User: The target is a DUF7665 domain-containing protein from Pseudomonadota: MAAQVSPDELSLRADLASARFLSGQDRGRWRFNRLDWPFVFVGVFAPDGQEFVLRLDCKGFPTTAPTGGFWDLEGDCHLAAARWPSGGECMRLAFRPDWKNGHALYLPCDRESLVGHDAWPSQYPQLIWKPAKGISHYLEVVHDLLQGHDDVSAAA

The starting minibinder is: PIPEEEAERLILEEFKGKELDFSPQELMKIAKKIAKENGYDPNSEYADDILWAVFGTYREQRAAAAQ

In silico complex, binder last:
Amino acid sequence: MAAQVSPDELSLRADLASARFLSGQDRGRWRFNRLDWPFVFVGVFAPDGQEFVLRLDCKGFPTTAPTGGFWDLEGDCHLAAARWPSGGECMRLAFRPDWKNGHALYLPCDRESLVGHDAWPSQYPQLIWKPAKGISHYLEVVHDLLQGHDDVSAAA
Amino acid sequence: PIPEEEAERLILEEFKGKELDFSPQELMKIAKKIAKENGYDPNSEYADDILWAVFGTYREQRAAAAQ
């Protein structure tokens, strides 16, 4: 039986082959793991080379923002709270293991986190999801935040 | 709260003359400075709101500088 690929999945596959996504991989910012539609798994790197895998639910892509959180590839489950990235107040604001039971990141670019934050699109237009920004927007936001992970000295 | 246009102006002033290579911790420090200078507790949720504005402006300015 031939595989059926929806227009949304075709759009995501095109994005994953885009110059912007591939450039992020070439620069060591992230690494594609797998696509198990509607979920895409992408490792995002902290400064010490530690890889934090995102599992993003891309249903409705690109019109609808992705939503997701950190994933344990070995256990094939949501990453345990103790293993989430940490490293100061900025990361604690965005990377909340208890937010939506760890199934969404607390970010203006996350579909589930926009629910109940009707002011965010006007307050943070640079961070919100827009279809034209593509999956790399979500990944860049996470990568920028990961630059504050604990491999940077926490000596206060 | 600080109007959106005024917040952006204050943020751009903090970036003025500096290389746009801030860590997340440095961005939080900028957010707390702006909160304190405008009469807010720098350890409050208000500083958290300012951080998102700082982070968004930072990303936009870096993208513009890379062109």

All structures and effects on binding here are computed, not measured.

Would a binder with G to H at position 56 and E to W at position 60 beat the start?

Model: Probably not; it is predicted to fall far short. In binder helix 3, G56 grazes target Q126 and L127, while E60 rests against Q126. The variant cannot be placed reliably, perhaps because of the added bulk.

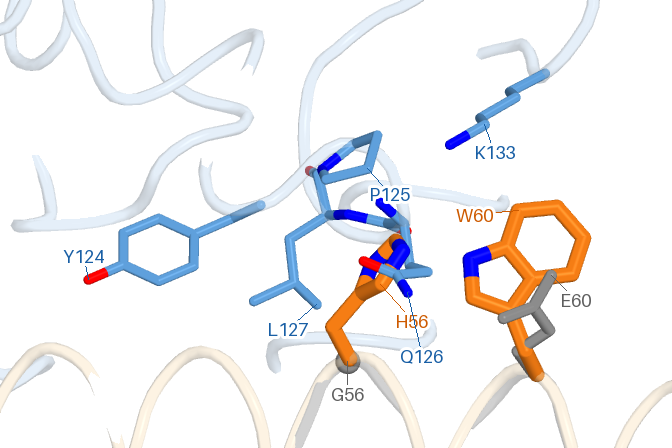
G to H at position 56 and E to W at position 60, overlaid on the earlier pose near target Q126 and L127, with old side chains gray, new ones orange and target residues blue. Each close-up shows one of several predicted models, with close polar atoms joined by dashes; some don't hold up in repeat predictions, and the text doesn't count them.

User: Would P to K at position 24 with A to G at position 53 compromise the hold?

Model: Yes, severely, by prediction. P24 in binder helix 2 nestles against target C90, L145, Q147 and G148, and binder A53 meets target Y124. No dependable complex emerges, and either substitution could be responsible.

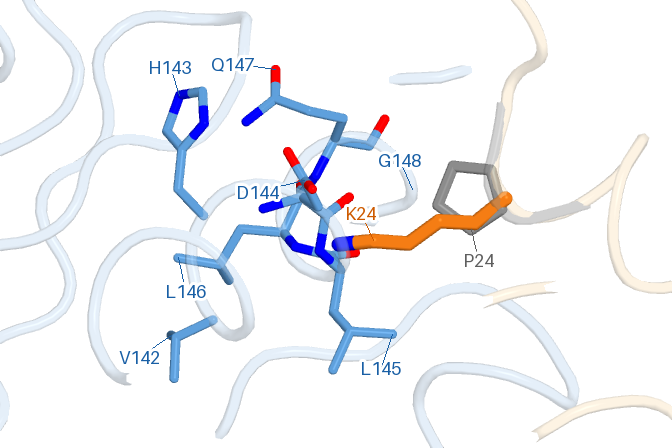
P to K at position 24, overlaid on the earlier pose near target L145, Q147 and G148.

User: Is E to P at position 4 with E to R at position 8 enhancing, neutral or detrimental?

Model: Enhancing for predicted affinity, so both enter the running best. In binder helix 1, E4 skims target S122, Q123 and P125, whereas P4 skims only S122. Binder R8 brushes target Q126, where E8 has no steady partner. Such faint contacts don't explain the gain.

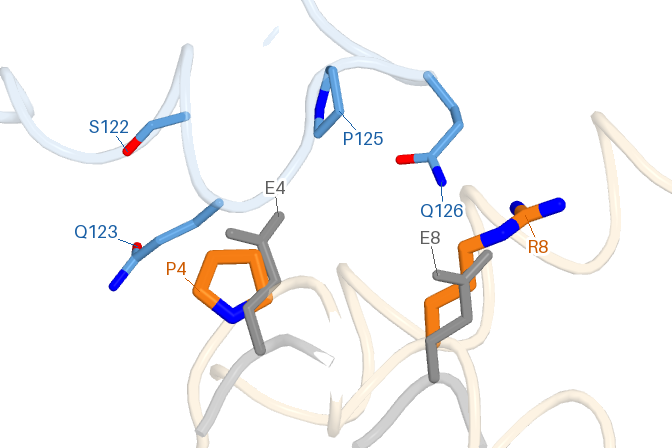
E to P at position 4 and E to R at position 8, near target S122 and Q126.

User: Is binding better or worse after W to I at position 52?

Model: Far worse, as modelled. W52 in binder helix 3 lies against target A94, L107, P108, Y124 and L127. Isoleucine yields no credible placement, probably being too small to cover this broad, nonpolar surface.

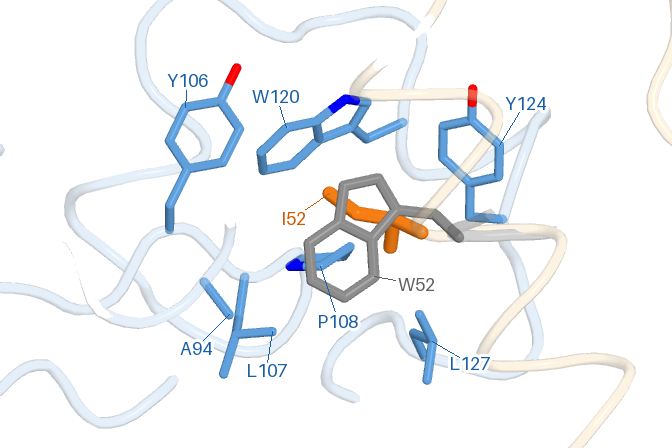
W to I at position 52, near target L107, P108 and Y124.

User: Would A to W at position 53 with R to G at position 59 beat the running best?

Model: It is expected to trail badly, with no clear binding mode. Tryptophan may crowd target Y124, where alanine fits. Glycine cannot replace the salt bridges from R59, in binder helix 3, to target E140 and D144.

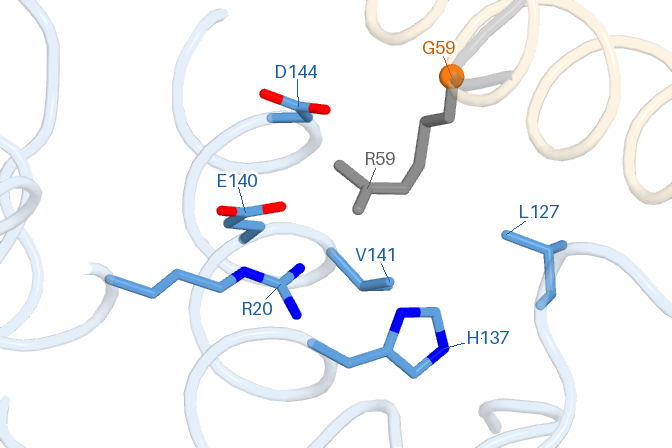
R to G at position 59, overlaid on the earlier pose near target E140 and D144.

User: Would M to W at position 28 with F to N at position 55 compromise the hold?

Model: Yes, the predicted hold weakens greatly and the placement becomes uncertain. Binder M28 leans on target E89, and binder F55 covers target L127, V141, D144 and L145. Small, polar asparagine seems unsuited to that mostly greasy patch, though its effect isn't isolated.

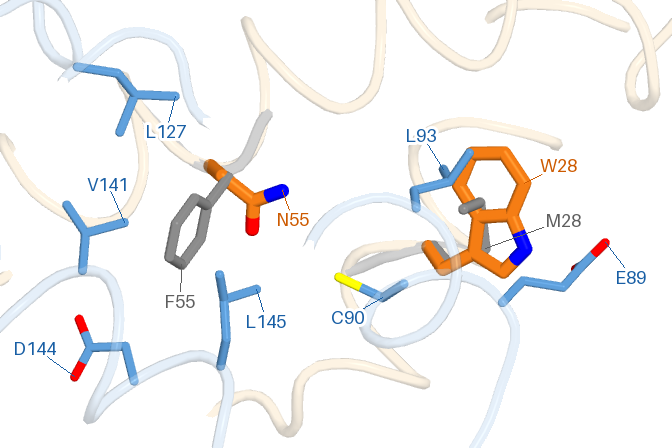
M to W at position 28 and F to N at position 55, near target E89, L127 and L145.

User: How would you classify R to K at position 59?

Model: Detrimental to predicted affinity. Arginine bridges target E140 and D144 and touches target V141, despite the target's positive R20 nearby. Lysine keeps the charge but gives no trustworthy complex, suggesting that arginine's reach and forked tip matter.

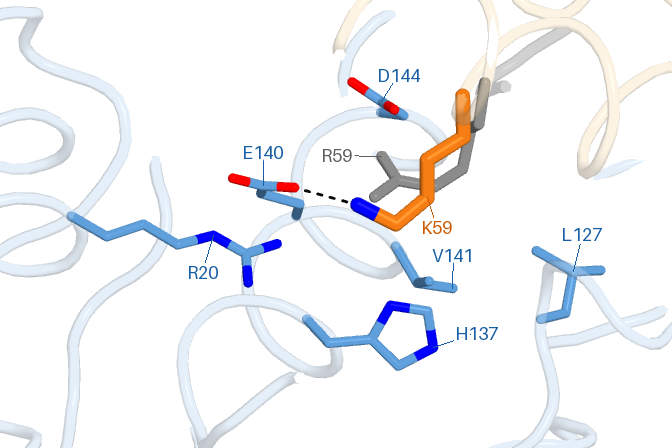
R to K at position 59, near target R20, E140 and D144.

User: Better or worse after T to Y at position 57 and R to M at position 59?

Model: Far worse, by prediction, with the docking unresolved. Binder T57 only grazes target Q126. Uncharged methionine cannot keep arginine's salt bridges, a plausible cause, although tyrosine may contribute.

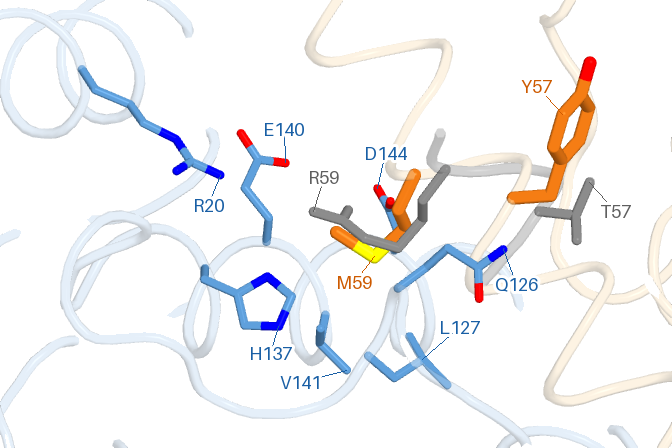
T to Y at position 57 and R to M at position 59, near target Q126, E140 and D144.

User: If built, would R to E at position 59 beat the running best?

Model: Probably not; computed binding is far poorer, with no settled arrangement. Target E140 and D144, which attract arginine, would presumably repel glutamate.

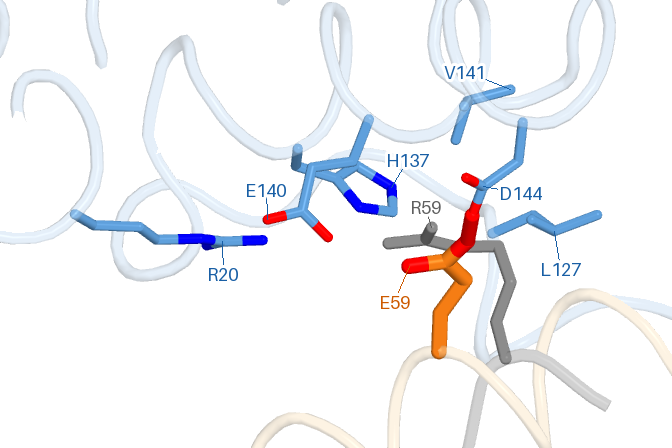
R to E at position 59, near target E140 and D144.

User: Would D to T at position 48 with F to H at position 55 compromise the hold?

Model: Yes, a large loss is predicted. Binder D48 touches target L93, and the variant's contacts cannot be trusted. Histidine keeps a ring but may be too polar for target L127, V141 and L145; threonine's share is unknown.

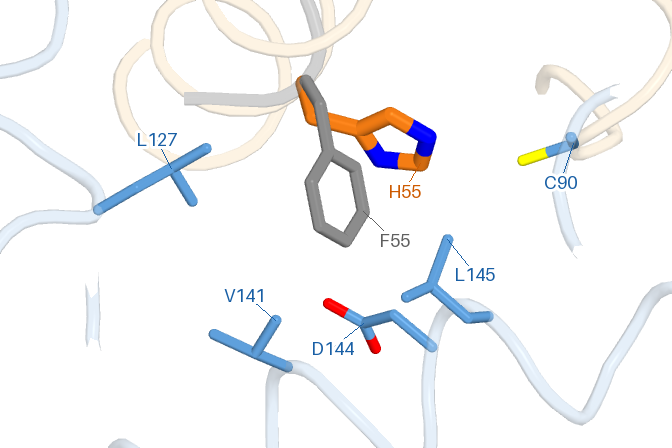
F to H at position 55, near target L127, V141 and L145.

User: Is Q to N at position 25 with D to L at position 48 enhancing, neutral or detrimental?

Model: Enhancing, as modelled, and both carry forward. Binder Q25 hydrogen-bonds to the backbone of target G87 and G148; N25 keeps the G87 bond and touches target A154. Leucine meets target L93 as aspartate does, and may suit that nonpolar neighbour better, but neither substitution can be credited alone.

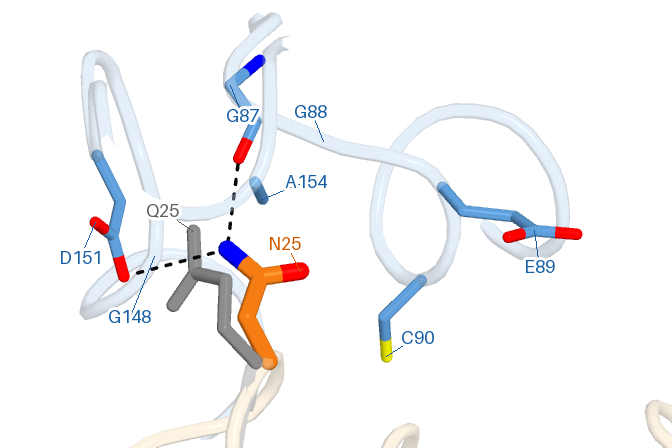
Q to N at position 25, near target G87, G148 and A154.

User: Better or worse after G to H at position 56 alone?

Model: Worse, the prediction suggests. Where glycine hardly reaches the target, histidine contacts its loop from Y124 to L127 and hydrogen-bonds to the Q126 backbone. However, binder P4, L51 and W52 lose target Q123, C90 and A94 respectively, so the bulk may shift the binder's seating.

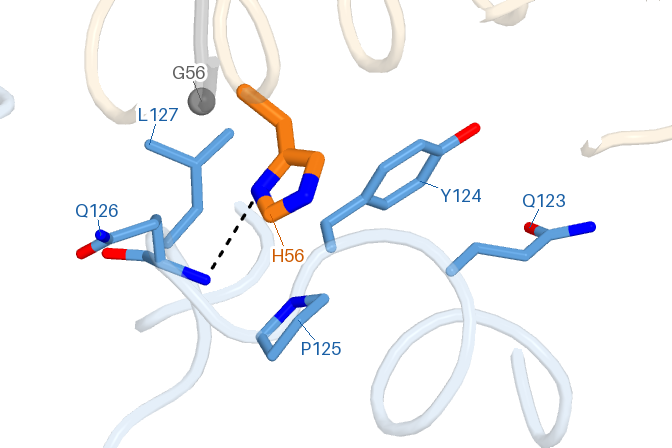
G to H at position 56, near target Y124, Q126 and L127.

User: Would P to N at position 24 beat the running best?

Model: It is predicted to fall far behind, lacking a convincing bound position. Proline's compact, rigid ring probably fits against target C90, L145, Q147 and G148 in a way polar asparagine cannot.

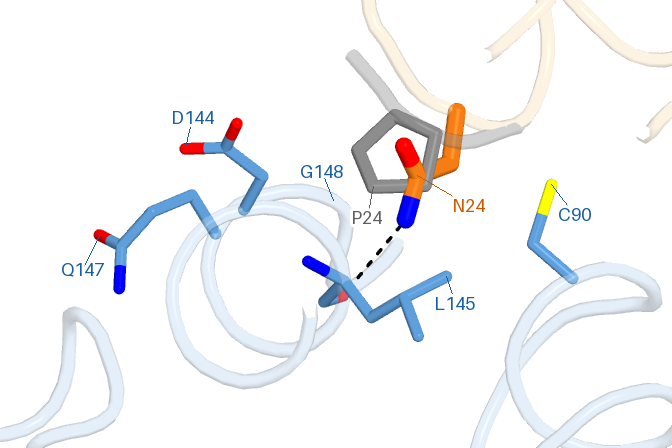
P to N at position 24, near target C90, L145 and G148.

User: Would F to E at position 55 compromise the hold?

Model: Yes, drastically, by prediction, leaving no reliable complex. Phenylalanine rests on target L127, D144 and L145, so glutamate would probably bury a charge among leucines and beside another acid.

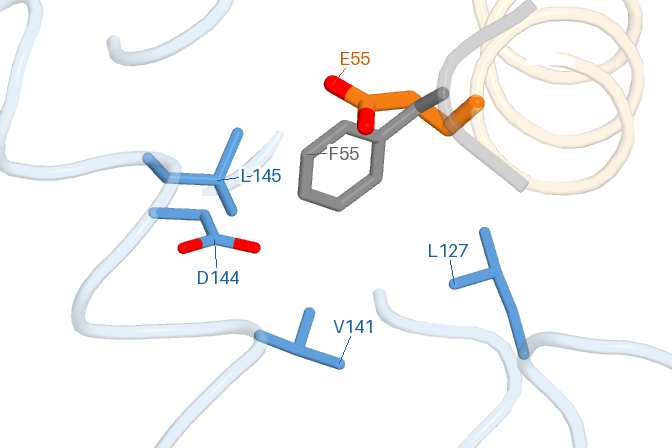
F to E at position 55, near target L127, D144 and L145.

User: How would you classify L to F at position 51?

Model: Strongly enhancing for predicted affinity; it joins the running best. In binder helix 3, leucine reaches only target C90, while phenylalanine also reaches L93 and L145, apparently filling spare hydrophobic space. Binder D49 gains a hydrogen bond to target Y106, and binder M28 meets target L93 as binder L48 leaves it.

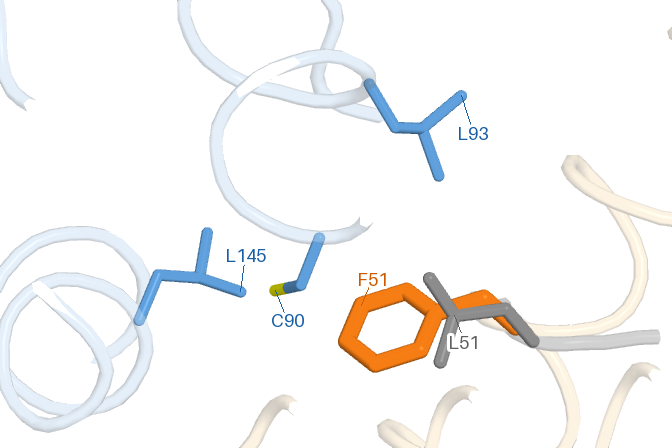
L to F at position 51, near target C90, L93 and L145.

User: Better or worse after F to Y at position 51?

Model: Neither; binding is expected to be similar, so phenylalanine stays. Both rings contact target C90, L93 and L145, and the hydroxyl seems tolerated without net benefit.

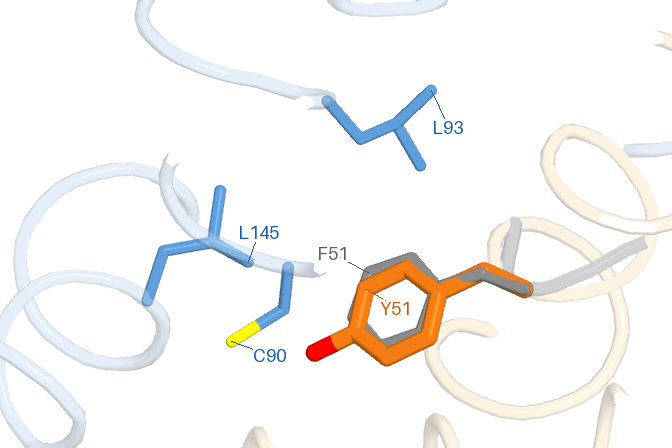
F to Y at position 51, near target C90, L93 and L145.

User: Would F to W at position 55 with G to Y at position 56 beat the running best?

Model: Probably not; modelled binding is much weaker. Tryptophan trades target L145 for V141, while tyrosine presses on target P125, Q126 and L127, a loop glycine only skims. Binder P24 also loses target L145, so the larger rings may displace the binder.

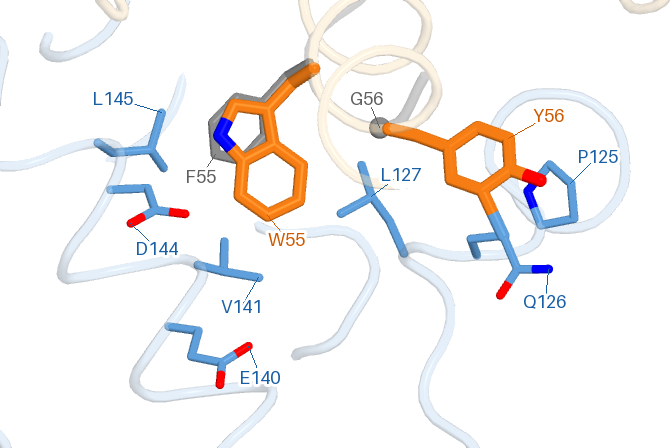
F to W at position 55 and G to Y at position 56, near target L127, V141 and L145.

User: Would N to D at position 25 with G to Y at position 56 compromise the hold?

Model: Yes, heavily, as computed. Position 25 switches from target G87 and A154 to G88 and the backbone of E89 and C90. Tyrosine reaches target P108, Q126, L127 and H137, but binder D49 loses its bond to target Y106. The new contacts may come at the expense of overall fit.

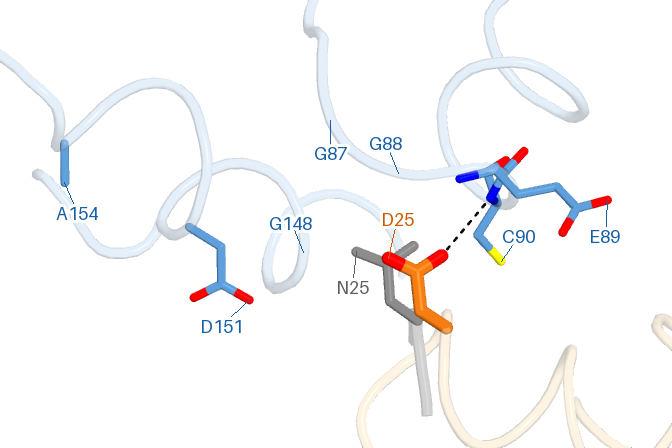
N to D at position 25, near target G87, E89 and C90.

User: Is K to D at position 32 with F to V at position 51 enhancing, neutral or detrimental?

Model: Highly detrimental, by prediction, with no secure placement. Binder K32 forms a salt bridge with target E89, which would likely repel aspartate. Valine is probably too short to span target C90, L93 and L145. Either could account for the drop.

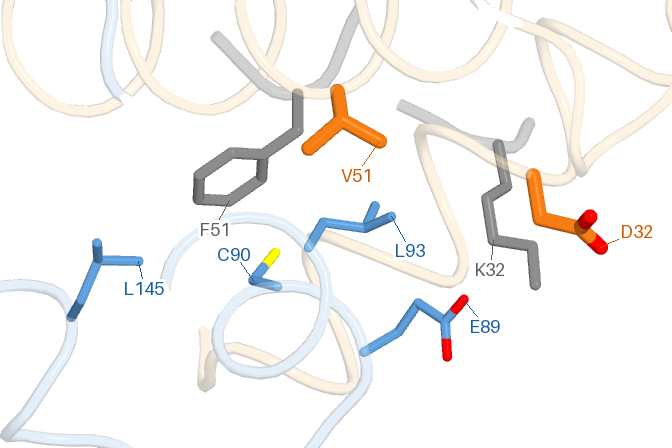
K to D at position 32 and F to V at position 51, near target E89, L93 and L145.

User: Which variant ranks highest, and what does this target want?

Model: The binder carrying P4, R8, N25, L48 and F51, predicted to bind far better than the start: PIPPEEARRLILEEFKGKELDFSPNELMKIAKKIAKENGYDPNSEYALDIFWAVFGTYREQRAAAAQ

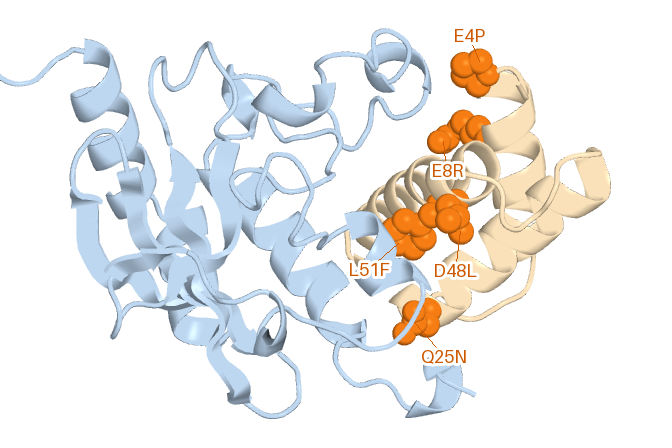
The final complex, with the target pale blue, the binder pale orange and substituted side chains as orange spheres.

The predictions favor an aromatic face on binder helix 3: phenylalanine or tyrosine at 51 against target C90, L93 and L145, tryptophan at 52 against target L107, P108 and Y124, and phenylalanine at 55 against target L127 and L145. They also favor proline at 24, and arginine at 59 facing target E140 and D144. Lysine at 32, asparagine at 25 and leucine at 48 have support only from paired substitutions.

They argue against shrinking the aromatic residues, placing polar side chains at 55, facing target acids with acids, or replacing binder G56 with a bulky ring, even one that adds contacts.